# Fitting a minibinder to a DUF3945 protein

The binder covers an exposed strand edge, an adjoining aromatic patch and nearby basic side chains on a DUF3945 domain-containing protein from an unclassified Sphingobacterium. All structures and binding changes here are computed, and none has been checked by experiment.

Target sequence: MGKGRIRAELNFSRSSQSDMYFFNSYRLEIVPQGTEQRKAQLFYVNGRDRYTLKEAYNLMHGRSVFKELSNRQGDRYEAWVQLDLKTMDINGNHRFRQFHKNYGFDLQSELDRYPIRELEMPDRRQDLIDALQRGNRQPVTMDLEKGETRLYLQANPQFKVLNVYDENGIRQEFLGPEKGMDLTMEKTDRKKLSTGELSEAKKKIHGRKRGLGG

Starting 70-residue binder: ELTLEVPNAPKKQRRQALKQAYKALRGDINDDDPEMSKKLKKVFKSLMNDDDDDDDDDDDEIDEFLNEKV

Structure prediction before any mutation:
Amino acid sequence: MGKGRIRAELNFSRSSQSDMYFFNSYRLEIVPQGTEQRKAQLFYVNGRDRYTLKEAYNLMHGRSVFKELSNRQGDRYEAWVQLDLKTMDINGNHRFRQFHKNYGFDLQSELDRYPIRELEMPDRRQDLIDALQRGNRQPVTMDLEKGETRLYLQANPQFKVLNVYDENGIRQEFLGPEKGMDLTMEKTDRKKLSTGELSEAKKKIHGRKRGLGG
Amino acid sequence: ELTLEVPNAPKKQRRQALKQAYKALRGDINDDDPEMSKKLKKVFKSLMNDDDDDDDDDDDEIDEFLNEKV
Repeated sequence: MGKGRIRAELNFSRSSQSDMYFFNSYRLEIVPQGTEQRKAQLFYVNGRDRYTLKEAYNLMHGRSVFKELSNRQGDRYEAWVQLDLKTMDINGNHRFRQFHKNYGFDLQSELDRYPIRELEMPDRRQDLIDALQRGNRQPVTMDLEKGETRLYLQANPQFKVLNVYDENGIRQEFLGPEKGMDLTMEKTDRKKLSTGELSEAKKKIHGRKRGLGG
Repeated sequence: ELTLEVPNAPKKQRRQALKQAYKALRGDINDDDPEMSKKLKKVFKSLMNDDDDDDDDDDDEIDEFLNEKV
């Protein structure tokens, strides 16, 4: 992350009524290390749809950010947003995709599927939620059968899961087999049942997708 | 590796604009990405001191502002 280059062009407007400048937007350019392929995006900072540098950085890396937004009537609503990095408009900007609350991704429910130690302390739980909502890849400690393991989480609203990575950035799959035993995308009852107790009886989990009976 | 481009403005208005931009870009991330937060503070401190004033009181004031908790 810190190996690439980040450049931001800040855009201001001047008030005709005072000596004040107002920060309206910035154009963020990222040049990944070892390439000359540049990514650029305009972000607004005034009004309702405001993006910090970290949020913009996360969006430009294909991550999702949770925002409070407004529709055309001015009604407030919440959604996860991400950039459609495969397309650009005439000005070179990517379109935002939105996944509203009723899309079916519930961050807290997904977190509760994993034996995450930080969730046991209310302030640490909230810090974790806030960081994931900002699009961060966030360190956690999981109590797995093989012992306490440092892992990194990233919200993935589009696919209604959490991405899990090790300290080297390698994506991990099936890290919570008890929580992954429910292979259907049915109602919340199955998400609630990711029962960690099965880990004792089975211990070793290699995608035990055999549901309850196996 | 963080670089910012800021339009020309009179000294007082430029510093006001930079403070506004810093708060907007920083948001609440100072605690969850210390490396980015450190780089952001460094760049803005340099930009705020770029008016060639070299005043020790200004440097302390800028440090206090940049380290202000959100």

Each mutant is built on, and compared with, the best design so far, called the reference. Residues belong to the binder unless marked as the target's.

## 1. Q20V, A21W

In helix 1, Q20 hydrogen-bonds to the backbone of target Y21 and F23, while A21 rests against target F12 and F23. The pair is predicted to be very damaging, and no reliable complex emerges. Valine cannot make those side-chain bonds and tryptophan probably lacks room, so either could be responsible.

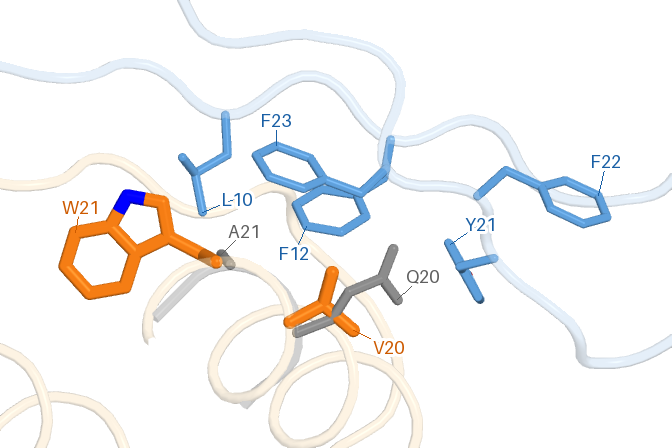
Q20V and A21W near target F12, Y21 and F23, with old side chains gray, new ones orange and target residues blue. These views use one predicted model apiece and draw its polar contacts as dashes; the text goes by what most predictions agree on, which may be fewer bonds.

## 2. L2Q, L4I

On the binder's strand, L2 contacts target I6 and L53, and L4 contacts target A8. Both replacements are predicted to be tolerated, without gain. Q2 only grazes its former partners, while I4 meets target L10, suggesting some latitude in packing here.

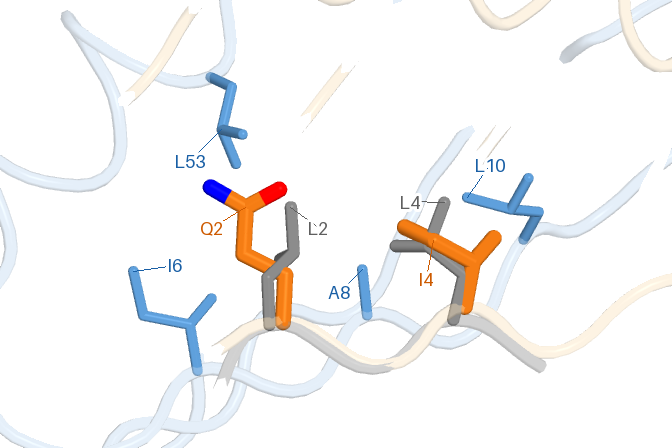
L2Q and L4I beside target I6, A8, L10 and L53.

## 3. L4N, A17Y, A21L, K23R

L4 touches target A8, the two alanines face the aromatic patch, and K23 has no lasting partner. This mutant comes out far behind in the prediction, without a dependable binding position. Crowding where the alanines sat is plausible, although polar N4 may contribute.

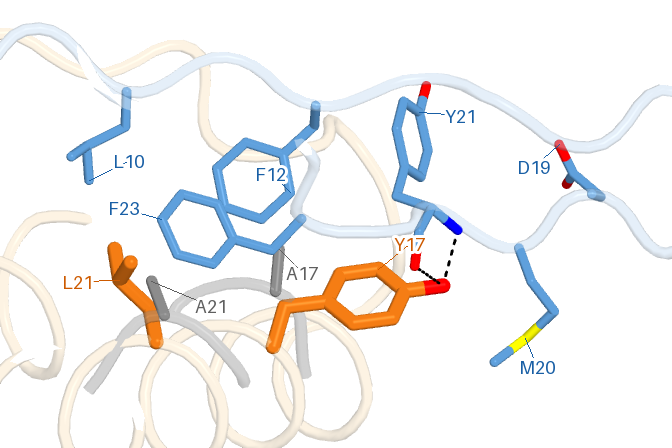
A17Y and A21L near target F12, Y21 and F23.

## 4. E5M, A9N, D28V, I29M

E5 forms a salt bridge with target R7 near target E9, and A9 touches target Y21. D28 and I29 lack stable contacts. The prediction comes out level. M5 keeps the backbone bonds, N9 loosens its contact and V28 reaches target R134. Removing E5's charge may cancel an attraction and a repulsion together.

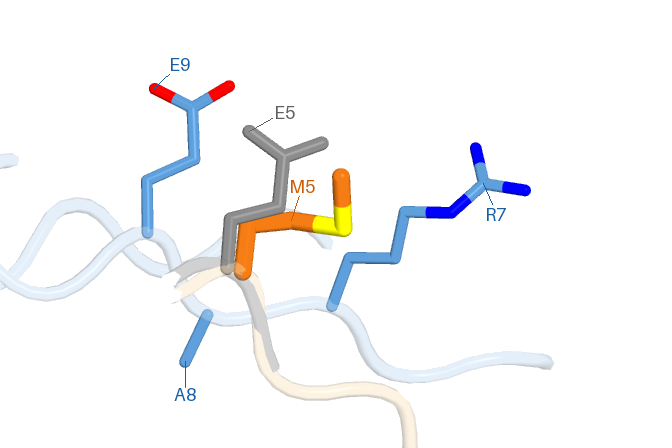
E5M alongside target R7, A8 and E9.

## 5. E5N, L40N

E5 also pairs with the backbone of target A8 and L10, while L40 in helix 3 brushes target L53. The combination is predicted to be harmful. N5 loses the salt bridge and regular pairing, though it bonds to target L10, and D33 releases target K54. Asparagine may suit the strand less than methionine does, or N40 may unsettle the binder's core.

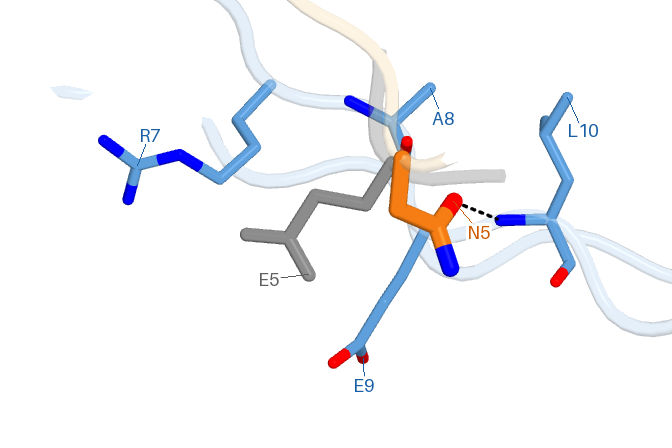
E5N opposite target R7 through L10.

## 6. E1R, P10G

E1 bonds through its backbone to target I6, and P10 has no consistent contact. These replacements are predicted to be harmless. R1 keeps the bond, probably because it does not depend on side-chain charge.

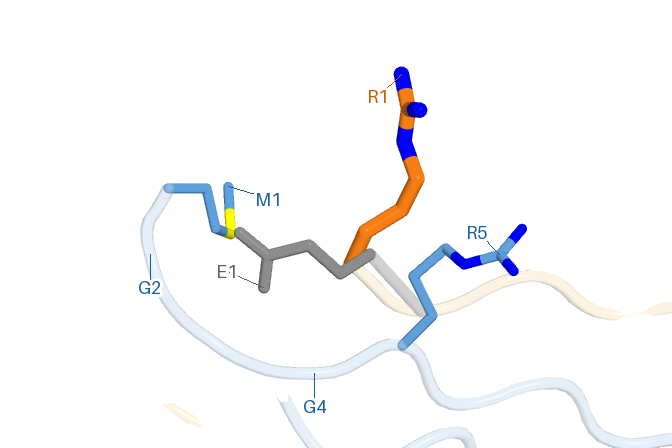
E1R near target G4 and R5.

## 7. A9S, K23G

Loop residue A9 leans on target Y21, whereas K23 is unengaged. Predicted binding hardly moves. S9 loses its contact, but V6 now meets target L10 and F12 and P10 meets target Y21, which may compensate.

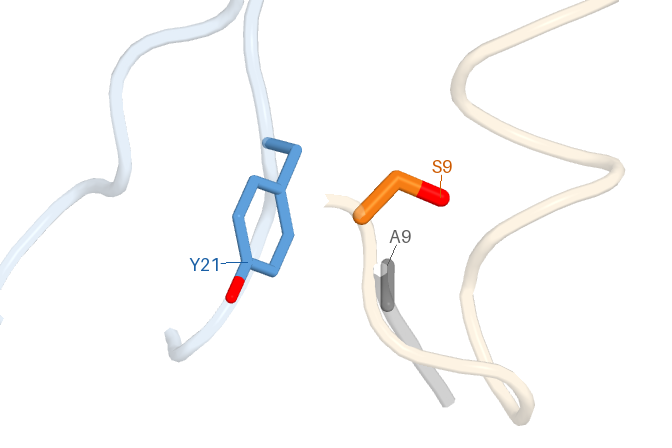
A9S beside target Y21.

## 8. V6P, A9I

V6 skims target L10 at the strand's end, and A9 touches target Y21. This mutant comes out ahead in the prediction and becomes the reference. I9 spans target F12 and Y21 and P10 joins in against the latter, while P6 has no lasting contact. Better coverage of the rings may outweigh two hydrogen bonds lost elsewhere, though proline could also help by shaping the loop.

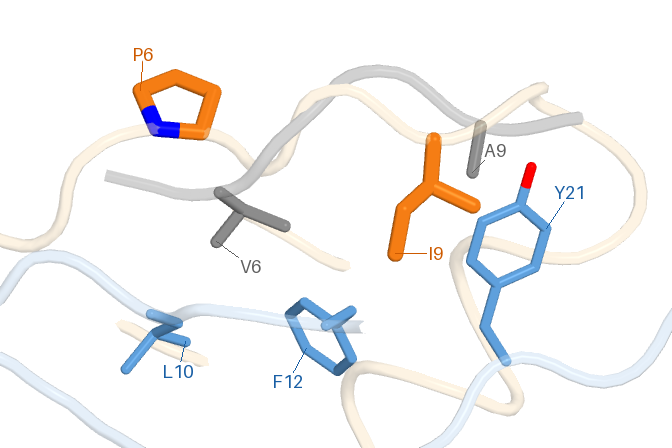
V6P and A9I near target L10, F12 and Y21.

## 9. D32G, D33P, K39L, F44W

D32 engages target R134 and N136, and D33 forms a salt bridge with target K54. In helix 3, K39 and F44 only graze the target. The set is predicted to be severely damaging. G32 and P33 both lose contact, while W44 reaches target L10 and D31 pairs with target R134. Those gains apparently cannot offset the missing carboxylates or a distorted backbone.

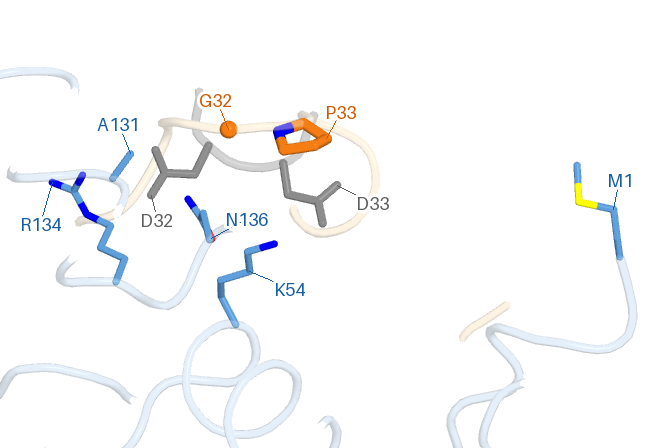
D32G and D33P near target K54, R134 and N136.

## 10. T3I, P7K, D28N, I29L

T3 pairs with the backbone of target I6 and A8, P7 touches target F12, I29 touches target R134, and D28 lacks a regular partner. The replacements are predicted to be advantageous, and all four enter the reference.

I3 adds packing against target R7, and K7 and E5 both make backbone bonds to target L10. In helix 2, N28 meets target R134 and L29 meets target K54. Isoleucine favors strands and lysine supplies the backbone NH that proline lacks, so improved pairing is plausible, although no replacement is tested alone.

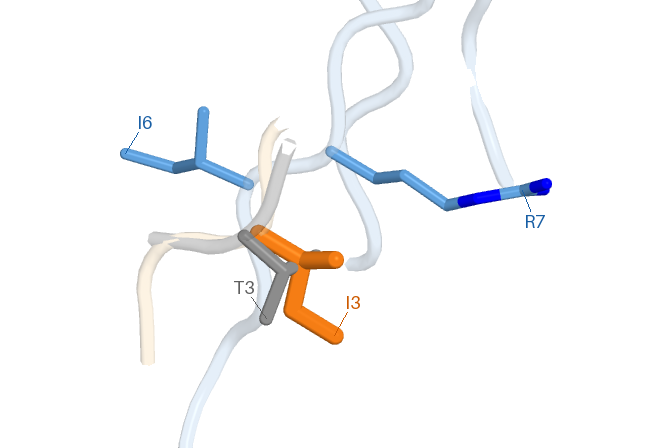
T3I beside target I6 and R7.

## 11. Q16K, K39E, D57V, E68Q

Of these four, only Q16 holds the target, through a hydrogen bond to the backbone of target Y21. The mutant ties with the reference in the prediction. K16 gives up the bond and E39 touches target M1, suggesting that Q16 is dispensable.

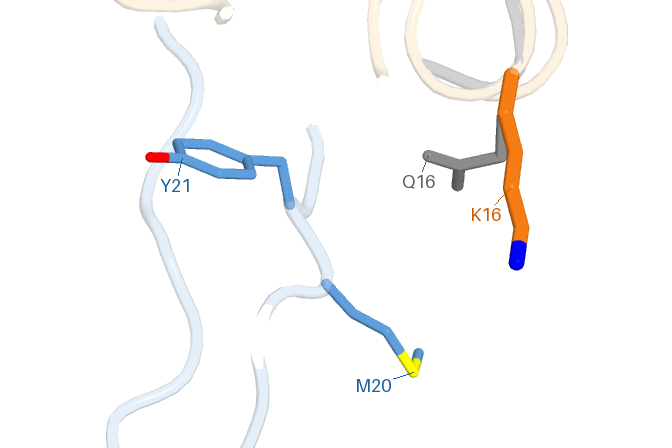
Q16K near target M20 and Y21.

## 12. E1R, N8D, A17S, L25I

E1 bonds to target G4 and I6, N8 brushes target Y21, and A17 touches target F12. L25 nestles among target F23, Y26 and L53. The changes are predicted to be tolerated. S17 adds a bond to the backbone of target Y21, and I25 keeps both aromatic contacts and its backbone bond to target L53. Similar size probably lets both fit.

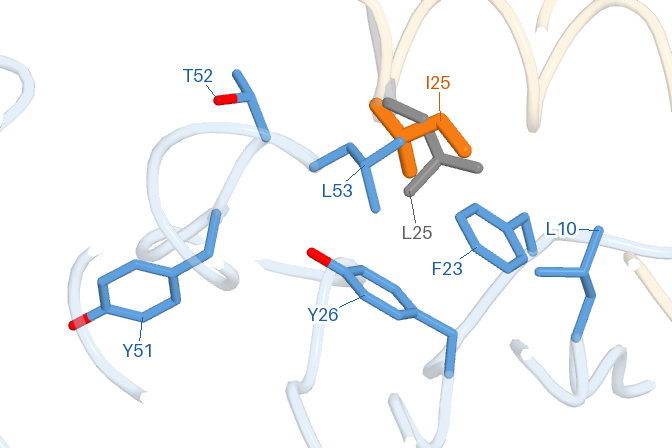
L25I among target F23, Y26 and L53.

## 13. K7N, Q13R, Q16K, K38Q

K7 contacts target E9 and L10, both glutamines contact target Y21, and K38 has no fixed partner. The prediction is essentially unchanged. K16 loses its bond, but N7 adds one to target F12 and R13 forms a salt bridge with target D19. The contacts do not explain why no gain follows.

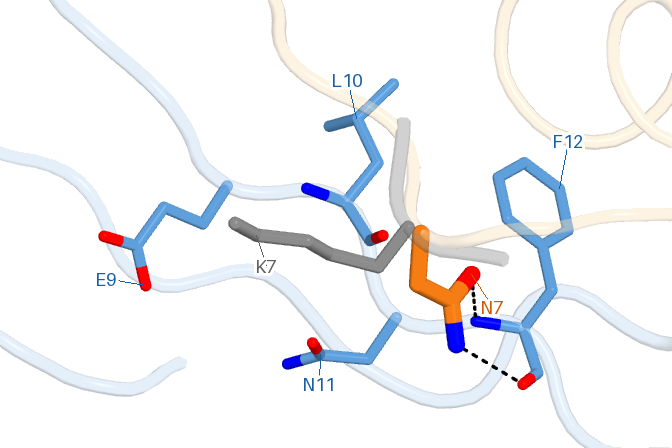
K7N along target E9 through F12.

## 14. L2G, I3V, I9Y, L25H

L2 and I3 lie along the target strand, I9 covers target F12, and L25 sits against target F23, Y26 and L53. This set is predicted to be very harmful, leaving no trustworthy complex. Glycine may loosen the strand and histidine may be too polar for its site, but the effects cannot be separated.

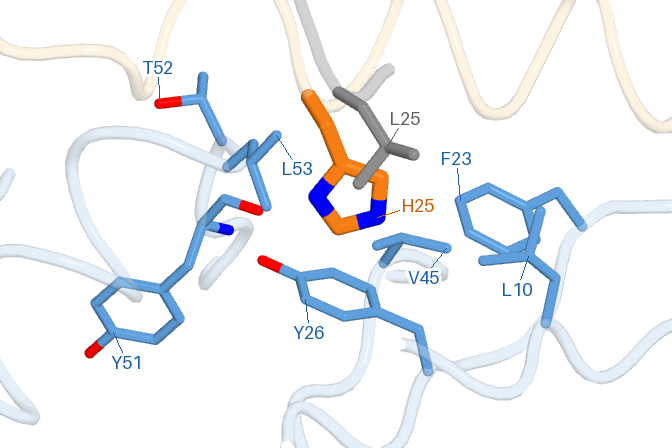
L25H overlaid on the reference's pose, near target F23, Y26 and L53.

## 15. I3P, L4T, A24M, D32N

I3 pairs with target I6 and A8, L4 touches target L10, A24 touches target F23, and D32 bridges to target R134. The mutant falls far behind in the prediction. The binder shifts, positions 3 and 5 lose their backbone bonds, and N32 loses the salt bridge, although M24 reaches target V45 and R50. Proline probably interrupts the pairing, with the lost charge perhaps adding to the cost.

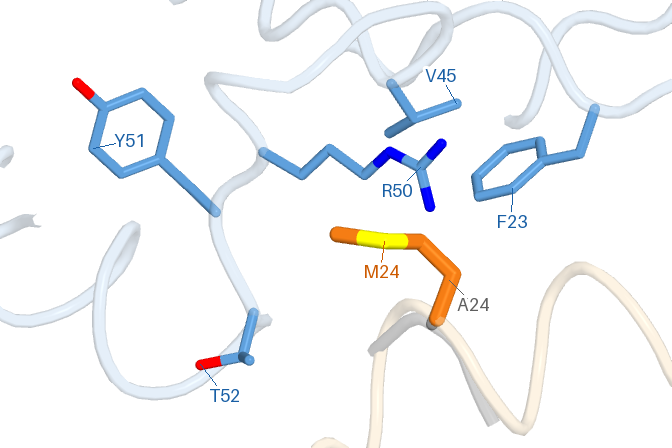
A24M near target F23, V45 and R50.

## 16. E1M, A24F

E1 bonds to target G4 and I6, while A24 rests on target F23. The pair is predicted to be harmless but no better. M1 retains the backbone bonds, and F24 extends to target V45, R50 and Y51. Position 24 appears to have room for bulk without rewarding it.

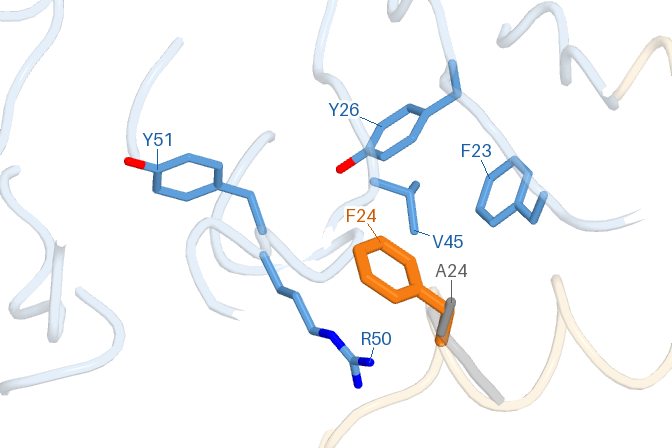
A24F among target F23, V45, R50 and Y51.

## 17. I3V, K7E, D33N, F44H

I3 lies against target R7, K7 against target E9 and D33 against target K54, while F44 skims target L10. These replacements are predicted to be strongly damaging. V3 and E7 keep their backbone bonds, but V3 loses its packing and N33 its salt bridge. Repulsion between E7 and target E9, or a core disturbed by H44, could also contribute.

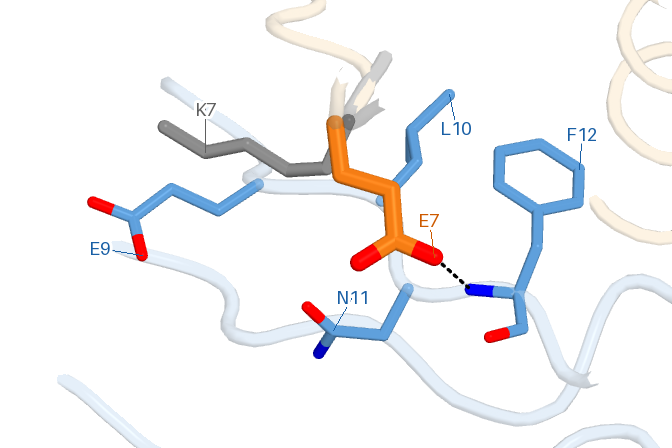
K7E beside target E9 through F12.

## What this target wants

The best design is mutant 10, which carries T3I, V6P, P7K, A9I, D28N and I29L and comes out far ahead of the start in the prediction.

Its sequence: ELILEPKNIPKKQRRQALKQAYKALRGNLNDDDPEMSKKLKKVFKSLMNDDDDDDDDDDDEIDEFLNEKV

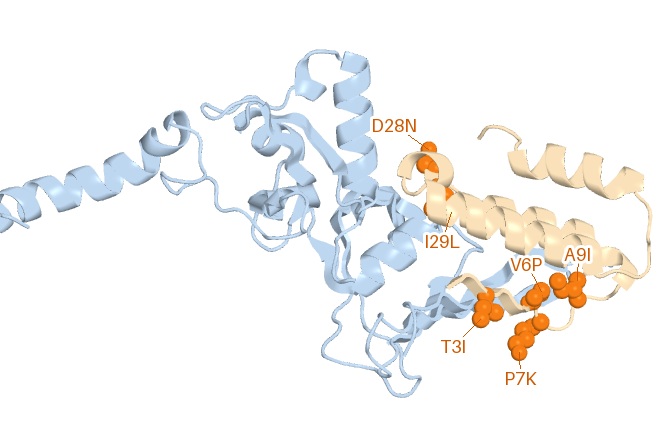
The whole complex, with the target pale blue, the binder pale orange and side chains changed from the start as orange spheres.

The predictions favor a strand whose backbone at positions 1, 3, 5 and 7 pairs with target G4 through L10. The best design has isoleucine at 3 and lysine at 7, while position 1 accepts varied side chains. Over the aromatic patch, they favor hydrophobic residues at 9 and 25, small ones at 17 and 21, and a hydrogen-bonding glutamine at 20. Aspartates at 32 and 33 complement target R134 and K54.

They argue against proline at 3, bulk at 17 or 21, a polar residue at 25 and removal of either aspartate. Each of those warnings is inferred from mutants carrying several replacements at once.